Tuning a minibinder against a PEGA domain

The target is a PEGA domain-containing protein from a Thermoanaerobaculia bacterium, and the sequence used here may be just one domain of it. The site is formed mostly by strands and loops, with a mix of aromatic, aliphatic and charged side chains and several prolines.

Target sequence: MTSASSGSTWNSAPPAPAIHFAATFQTRRAAEFHVDPEDALVTVDGSPIGIADDWDDMGGGKQYVFPGPGEYVVQLSLAGYRTAWVKIIVGPGAKKDVVDVDTDLDEIEN

Starting binder, 86 residues: SLSPERRRRNRELALRMLAEMDEEDRAEYLELLRESREHVAKLPPVEPVPAEEDPEGRPYRPVNNVESYDEGIAIVEREIARARAA

The predicted pose of the binder on its target:
Amino acid sequence: MTSASSGSTWNSAPPAPAIHFAATFQTRRAAEFHVDPEDALVTVDGSPIGIADDWDDMGGGKQYVFPGPGEYVVQLSLAGYRTAWVKIIVGPGAKKDVVDVDTDLDEIEN
Amino acid sequence: SLSPERRRRNRELALRMLAEMDEEDRAEYLELLRESREHVAKLPPVEPVPAEEDPEGRPYRPVNNVESYDEGIAIVEREIARARAA
């Protein structure tokens, strides 16, 4: 029995688990990403848009304006930290034009 | 990519949102969408996250691209034109 096969199931996705979103946010138009650490990669519905610092207005960054109403799944990730998942609901039900996505990532214990 | 049902729902939400705006608000929103489209067009090319790096295997197509903004802009432009003709 020489080794576990590298045929571990790369080409069959595990069943999608029930996602526990760290938070849900609502906005009419846009978000700012106030993430610690600020180097965390921001991914909107599978599309990386850069690091959180680029989308933090206090740091000279920009507000991320969504292309329209809808539900967006955002992943905040950084090596050495647990990935955080947030949901952003964009549409007429929100009270704010710009929402602050405040998220602190949890360091993976060593 | 988004399903046809989801695209129709999102378009309906956009029209509801626009219906709550006056002409000045719609023009402002259109300008913001256009500015964001130009900003996104200048970002480095973005590749979808590989499936093995996305443990959820998300069903959504990437939405941070020029095409998605052009779709949103077209909806707003059509509504502005319809409202002026009425």

At the outset, the binder's first helix lies against target Pro69 and Pro92, and its second reaches target Arg29, Trp55 and Pro67. A long loop passes target Ser47, Pro48 and Trp85, and the third helix meets the target from Val65 to Pro67. Each candidate mutates the parent sequence, meaning the best binder so far, and is compared with it. All structures and effects come from comparing computed models of the complex, not from measurement.

1. What does Leu13→His do in the first helix? Result: predicted binding is much weaker. Leu13 rests against target Pro69 and Pro92, whereas the histidine candidate cannot be placed on the target with confidence. A polar ring is probably a poor substitute for leucine against these nonpolar prolines.

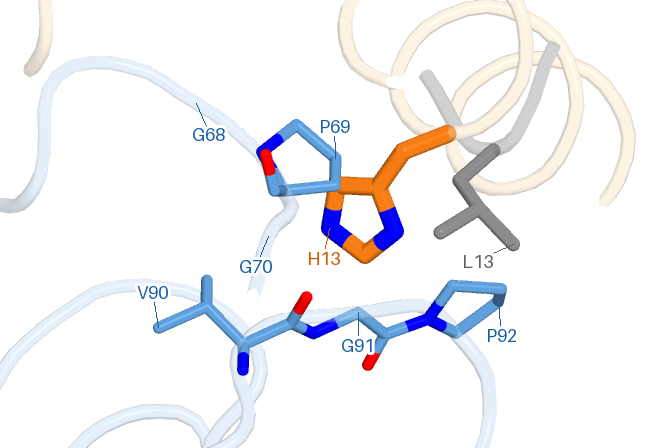
Leu13→His laid onto the parent's pose near target Pro69 and Pro92, with the old side chain gray, the new one orange and target residues blue. Throughout, dashed lines are the polar contacts of just the one model drawn; a bond that most other predictions lack is treated as absent in the text.

2. How does the charge reversal Glu20→Lys fare in the same helix? Result: it is predicted to be strongly beneficial, and joins the parent sequence. Both side chains only graze target Pro92, and binder Pro55 loses contact with target Trp85, so the contacts do not explain the gain.

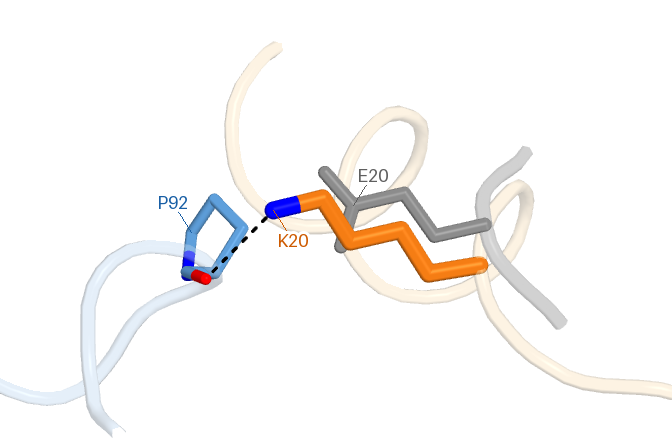
Glu20→Lys beside target Pro92.

3. What follows from Tyr29→Asp in the second helix? Result: the mutation is computed to be highly unfavorable. Tyrosine lies against target Arg29, and aspartate forms a salt bridge with it instead. However, the pose shifts and binder Tyr69 loses a hydrogen bond to target Tyr64. An exposed charge pair may be worth less here than a broad ring against the arginine.

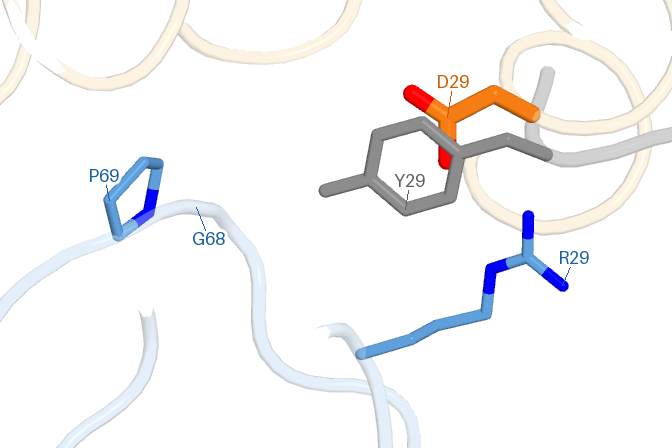
Tyr29→Asp with target Arg29, Gly68 and Pro69.

4. Does Val40→Ile, also in the second helix, make a difference? Result: it is predicted to be neutral, and the parent stays. Valine has no consistent target contact, while the longer isoleucine reaches target Trp55. Binder Asp54 also meets target Trp85, but these additions bring no clear benefit.

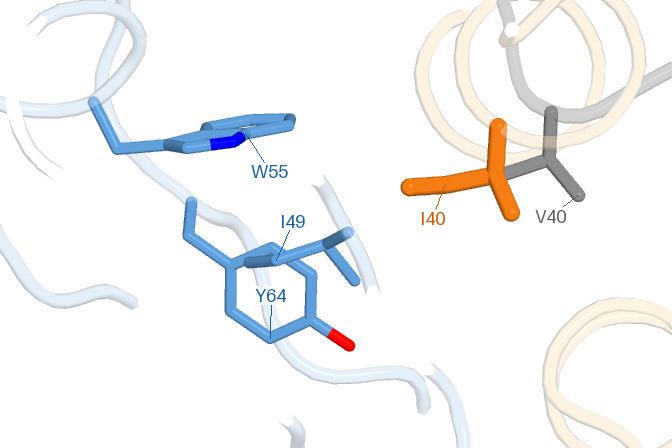
Val40→Ile near target Ile49, Trp55 and Tyr64.

5. What about Lys20→Glu/Asp54→Trp, in the first helix and the long loop? Result: predicted binding is stronger, and this becomes the parent sequence. Residue 20 remains at the fringe. Asp54 has no stable contact, but in a shifted pose tryptophan spreads across target Thr43, Asp45, Gly46, Val73, Gln75 and Trp85, and binder Pro55 returns to target Trp85. With Glu20 restored, Trp54 is the only difference from the starting binder, so the gain over the start belongs to it. Its large ring probably covers surface that aspartate leaves bare.

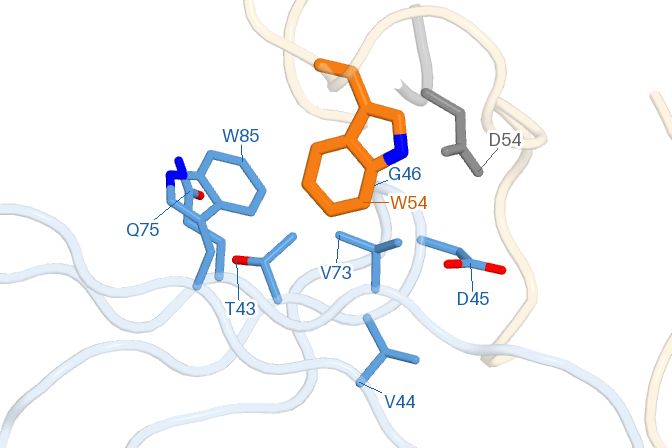
Asp54→Trp among target Thr43, Asp45, Gly46, Val73, Gln75 and Trp85, with the old binder laid onto the new pose.

6. What is the effect of Arg16→Tyr/Glu47→Leu, again in the first helix and the loop? Result: the pair is expected to reduce affinity. Tyr16 meets target Pro92 as arginine does, and residue 47 trades a faint contact with target Pro48 for one with Gly46. The pose moves, breaking the salt bridge from binder Glu28 to target Arg29 and the backbone hydrogen bond from binder Val49 to target Gly46. Neither mutation can be blamed individually.

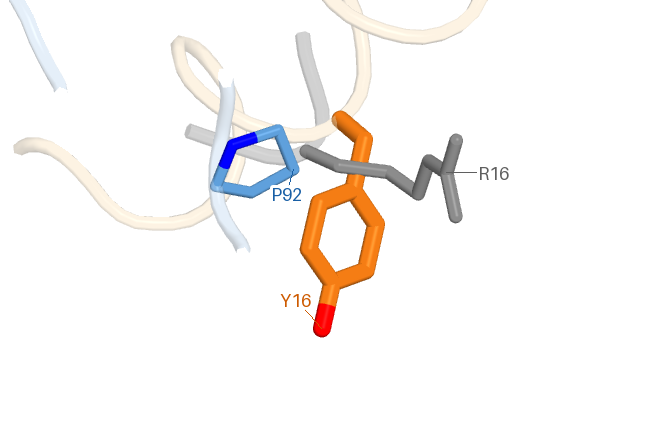
Arg16→Tyr beside target Pro92.

7. How does Val40→Ile behave in the parent carrying Trp54? Result: here it is predicted to be deleterious. Isoleucine only brushes target Trp55 and Tyr64, where valine has no lasting contact. Other contacts rearrange, with binder Glu28 losing target Arg29 and binder Leu32 losing target Val65. The same mutation can evidently fare differently in a different parent.

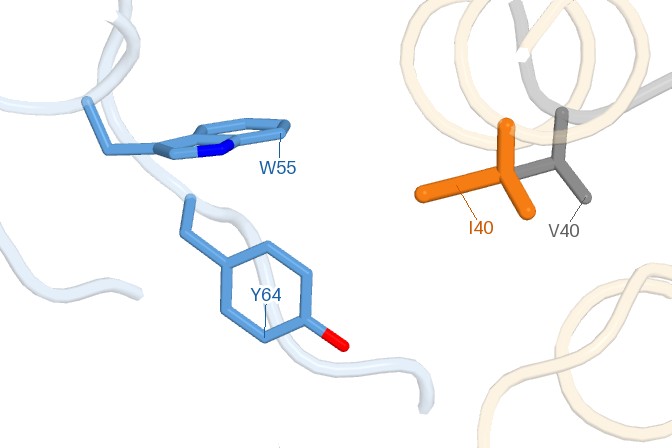
Val40→Ile near target Trp55 and Tyr64.

8. What happens with Ala14→Leu in the first helix? Result: predicted affinity falls sharply. Both residues touch target Pro69, and binder Asn10 gains a hydrogen bond to that proline's backbone. Farther away, binder Val49 loses its backbone bond to target Gly46, and Trp54 loses target Thr43 and Gln75. The extra bulk may keep the helix and loop from seating well together.

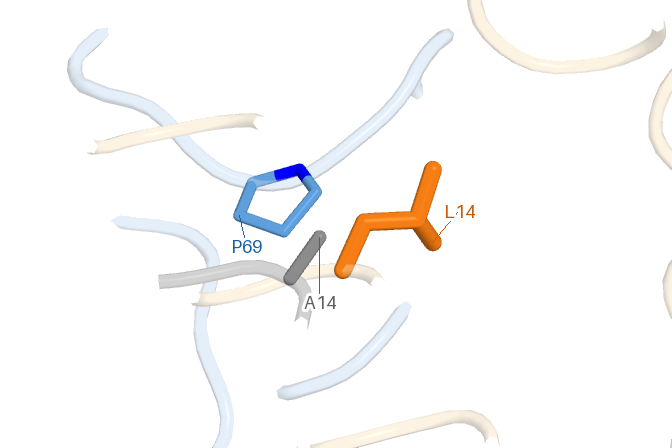
Ala14→Leu against target Pro69.

9. How does the loop respond to Glu47→Val? Result: the change is computed to be unfavorable. Glutamate skims target Pro48, and valine skims both Gly46 and Pro48. As with the candidate carrying Leu47, the pose shifts and binder Glu28 and Val49 lose their polar links to the target. A nonpolar residue here may alter how the loop lies while burying little itself.

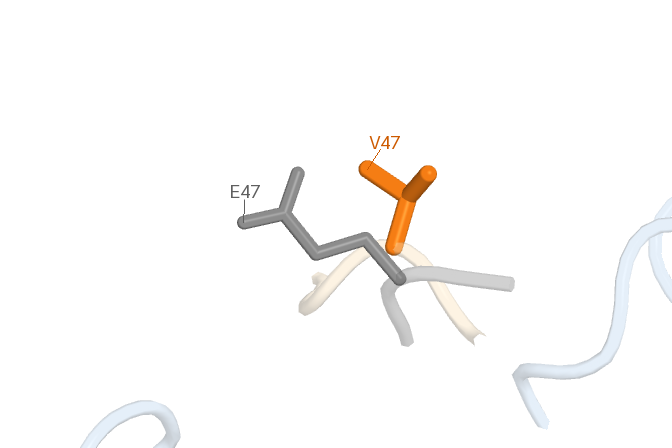
Glu47→Val with the old binder laid onto the new pose and no target residue close enough to be drawn.

10. What does Arg16→Phe do on its own? Result: predicted binding is weaker. Phenylalanine sits against target Pro92 just as arginine does, so the contacts offer no explanation. Neither candidate with an aromatic residue here improves on the parent.

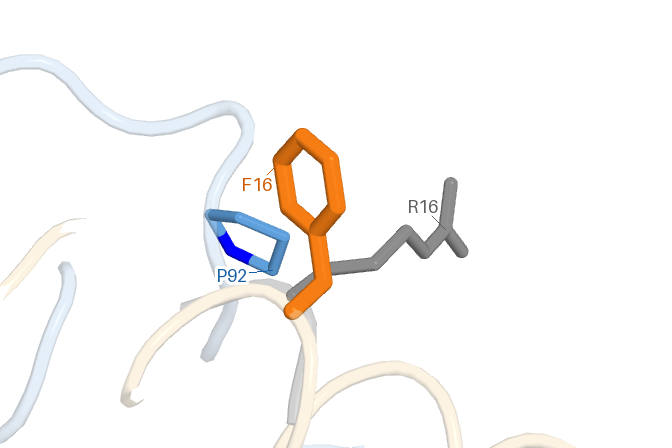
Arg16→Phe beside target Pro92.

11. And Leu13→Tyr? Result: it is expected to reduce affinity greatly. Tyrosine keeps leucine's contacts with target Pro69 and Pro92 and adds Gly91. Taken with the histidine candidate, this suggests that the space by the prolines suits a branched aliphatic side chain better than a rigid ring with a polar group.

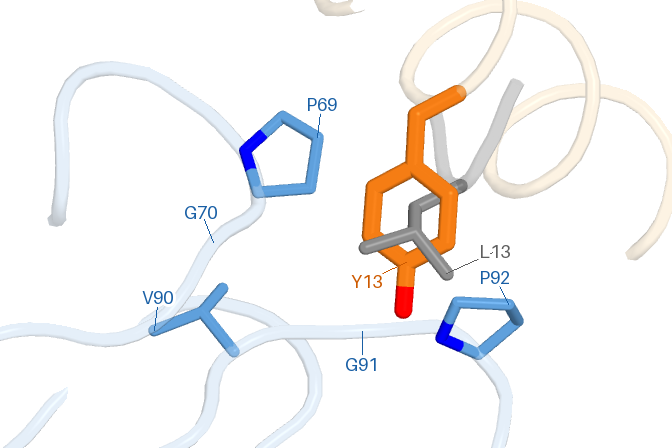
Leu13→Tyr with target Pro69, Gly91 and Pro92.

12. What comes of Tyr69→Phe in the third helix? Result: this mutation is predicted to be strongly deleterious. The ring still lies against target Phe66 and Pro67, but the hydrogen bonds to target Tyr64 and the Val65 backbone are gone. Binder Ser36 picks up a bond to that backbone, while other contacts loosen, including the backbone bond from binder Val49. The missing hydroxyl probably helps hold the whole binder in register.

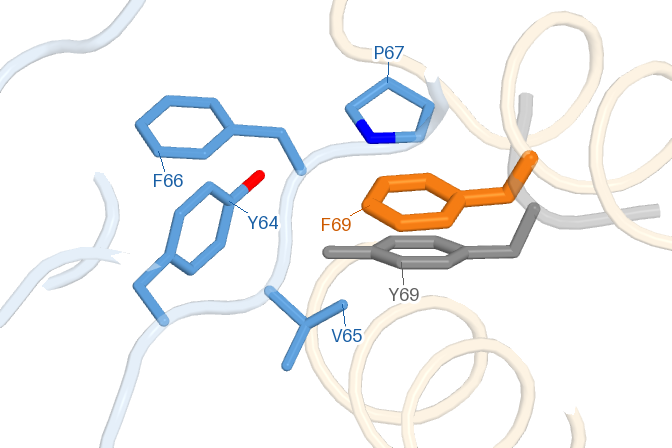
Tyr69→Phe with target Tyr64, Val65, Phe66 and Pro67.

13. How does Arg58→Tyr fare in the long loop? Result: it is expected to enhance affinity, and is carried into the parent sequence. Arginine contacts target Val73, while tyrosine covers both Val73 and Phe21, a nonpolar patch that plausibly suits an aromatic ring. Elsewhere, binder Arg6 gains a salt bridge to target Glu71 and Leu43 meets target Ile49, although the Glu28 salt bridge is lost.

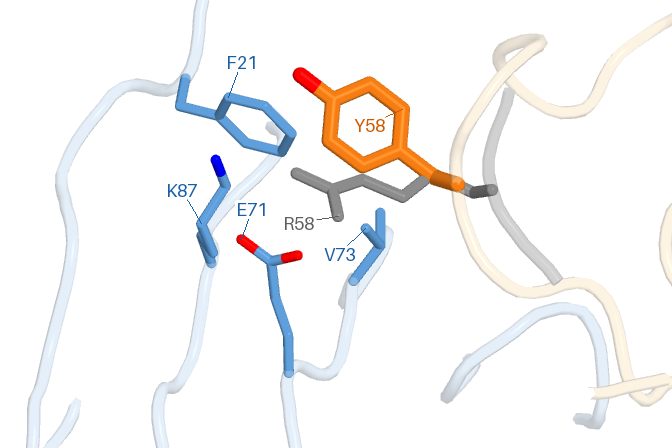
Arg58→Tyr with target Phe21, Glu71, Val73 and Lys87.

14. Does Glu20→Met change anything? Result: predicted binding is about the same, so the parent is kept. In this parent, Glu20 forms a salt bridge with target Arg28, whereas methionine leans on target Pro92. The two interactions may be of similar value, or both may be minor.

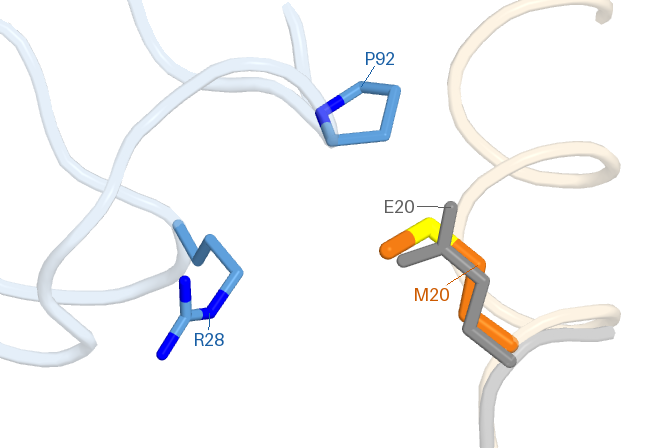
Glu20→Met with target Arg28 and Pro92.

15. What about His39→Gln/Trp54→Phe, in the second helix and the loop? Result: together they are computed to be unfavorable. Gln39 keeps histidine's contact with target Lys62 but loses Trp55. Phe54 still meets target Asp45, Gly46, Val73 and Trp85, but no longer Thr43 or Gln75. Both cover less of the target, and either or both could account for the drop.

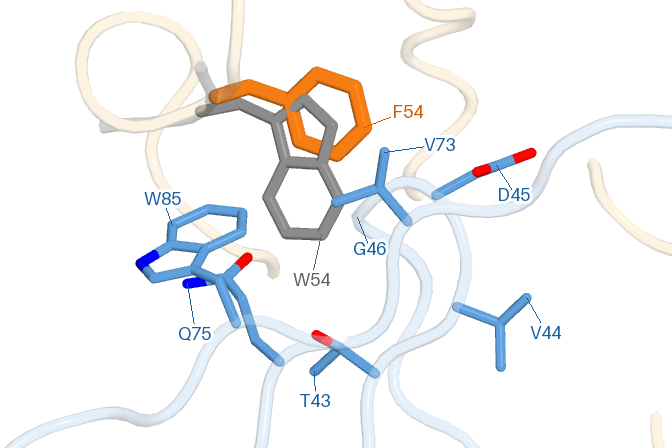
Trp54→Phe among target Thr43, Asp45, Gly46, Val73, Gln75 and Trp85.

16. What is the effect of Glu56→Tyr in the loop? Result: it is predicted to be neutral and is not adopted. Glutamate makes no regular contact, and tyrosine just reaches target Ala16, with some contacts gained and others lost elsewhere. This position probably offers a ring too little surface to cover.

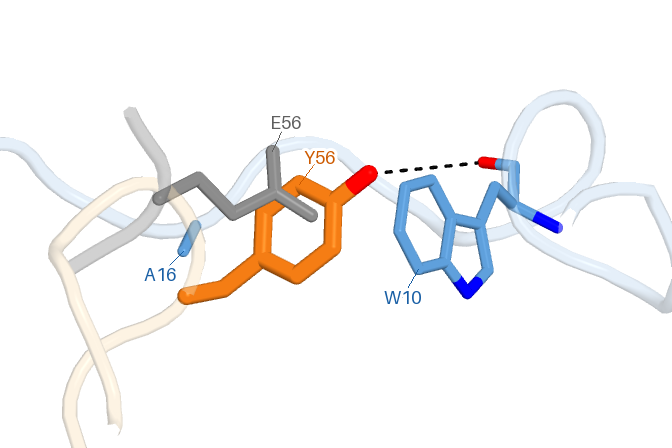
Glu56→Tyr near target Trp10 and Ala16.

17. How does Asn65→Asp play out in the third helix? Result: expected affinity is essentially unchanged, and the parent stands. Asparagine hydrogen-bonds to target Ser47, while aspartate gives up that bond and lightly touches target Pro67. The bond appears dispensable, though new contacts elsewhere, such as binder Tyr58 with target Glu71, may compensate.

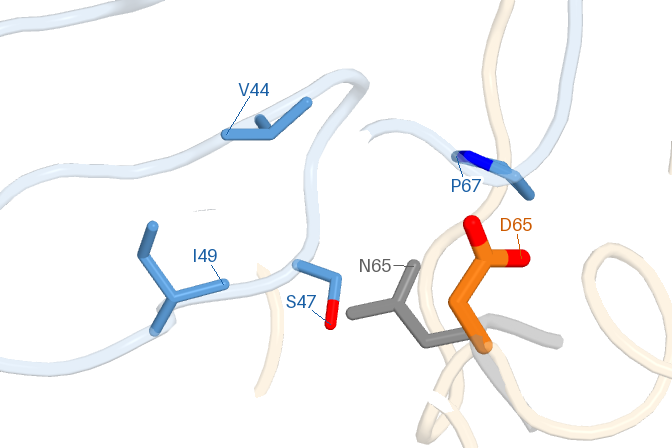
Asn65→Asp with target Val44, Ser47, Ile49 and Pro67.

18. What does Tyr58→Glu do? Result: predicted binding is weaker. Glutamate still touches target Phe21 and Val73 and adds a salt bridge to target Lys87, but binder Trp54 loses target Thr43 and Gln75, and Tyr60 loses target Gly46. Since tyrosine outperforms both arginine and glutamate, this patch seems to prefer a ring to a charge.

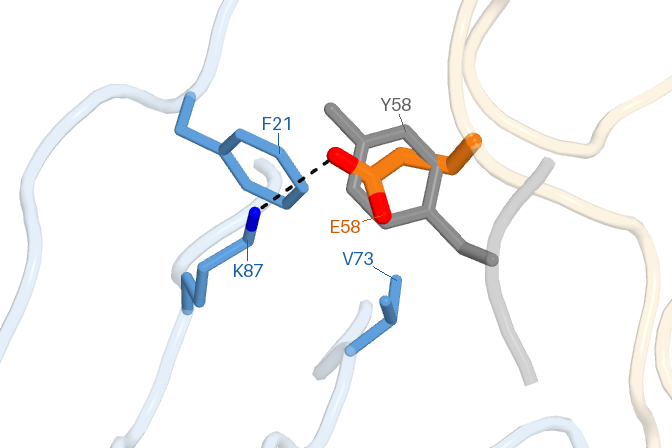
Tyr58→Glu with target Phe21, Val73 and Lys87.

The best design overall is candidate 13, which differs from the start by Asp54→Trp/Arg58→Tyr. Its predicted binding is much stronger than the starting binder's, and its interface is modelled with confidence.

Final sequence: SLSPERRRRNRELALRMLAEMDEEDRAEYLELLRESREHVAKLPPVEPVPAEEWPEGYPYRPVNNVESYDEGIAIVEREIARARAA

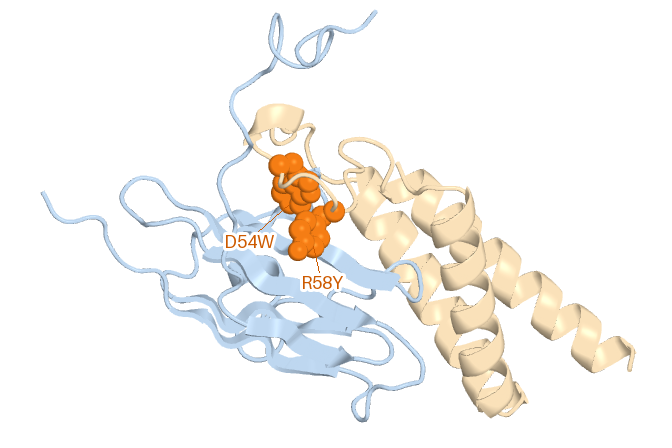
The final complex, with the target pale blue, the binder pale orange and the side chains that differ from the start as orange spheres.

For this target, the predictions favor large aromatic residues in the binder's loop: tryptophan at 54 over the surface around target Val73 and Trp85, and tyrosine at 58 against target Phe21 and Val73. In the third helix they favor Tyr69, with its ring on target Phe66 and Pro67 and its hydroxyl available to target Tyr64 and the Val65 backbone. Against target Pro69 and Pro92, they favor the aliphatic Leu13 and the small Ala14, with arginine kept at 16. Binder Tyr29 is preferred to aspartate beside target Arg29.

The models argue against rings at binder positions 13 and 16, added bulk at 14 or 40, a nonpolar residue at 47, and trading the tyrosine at 29 or 58 for a salt bridge. Binder positions 20, 56 and 65 accept the substitutions tried in the final parent, and the earlier predicted gain from Lys20 remains untested alongside Trp54.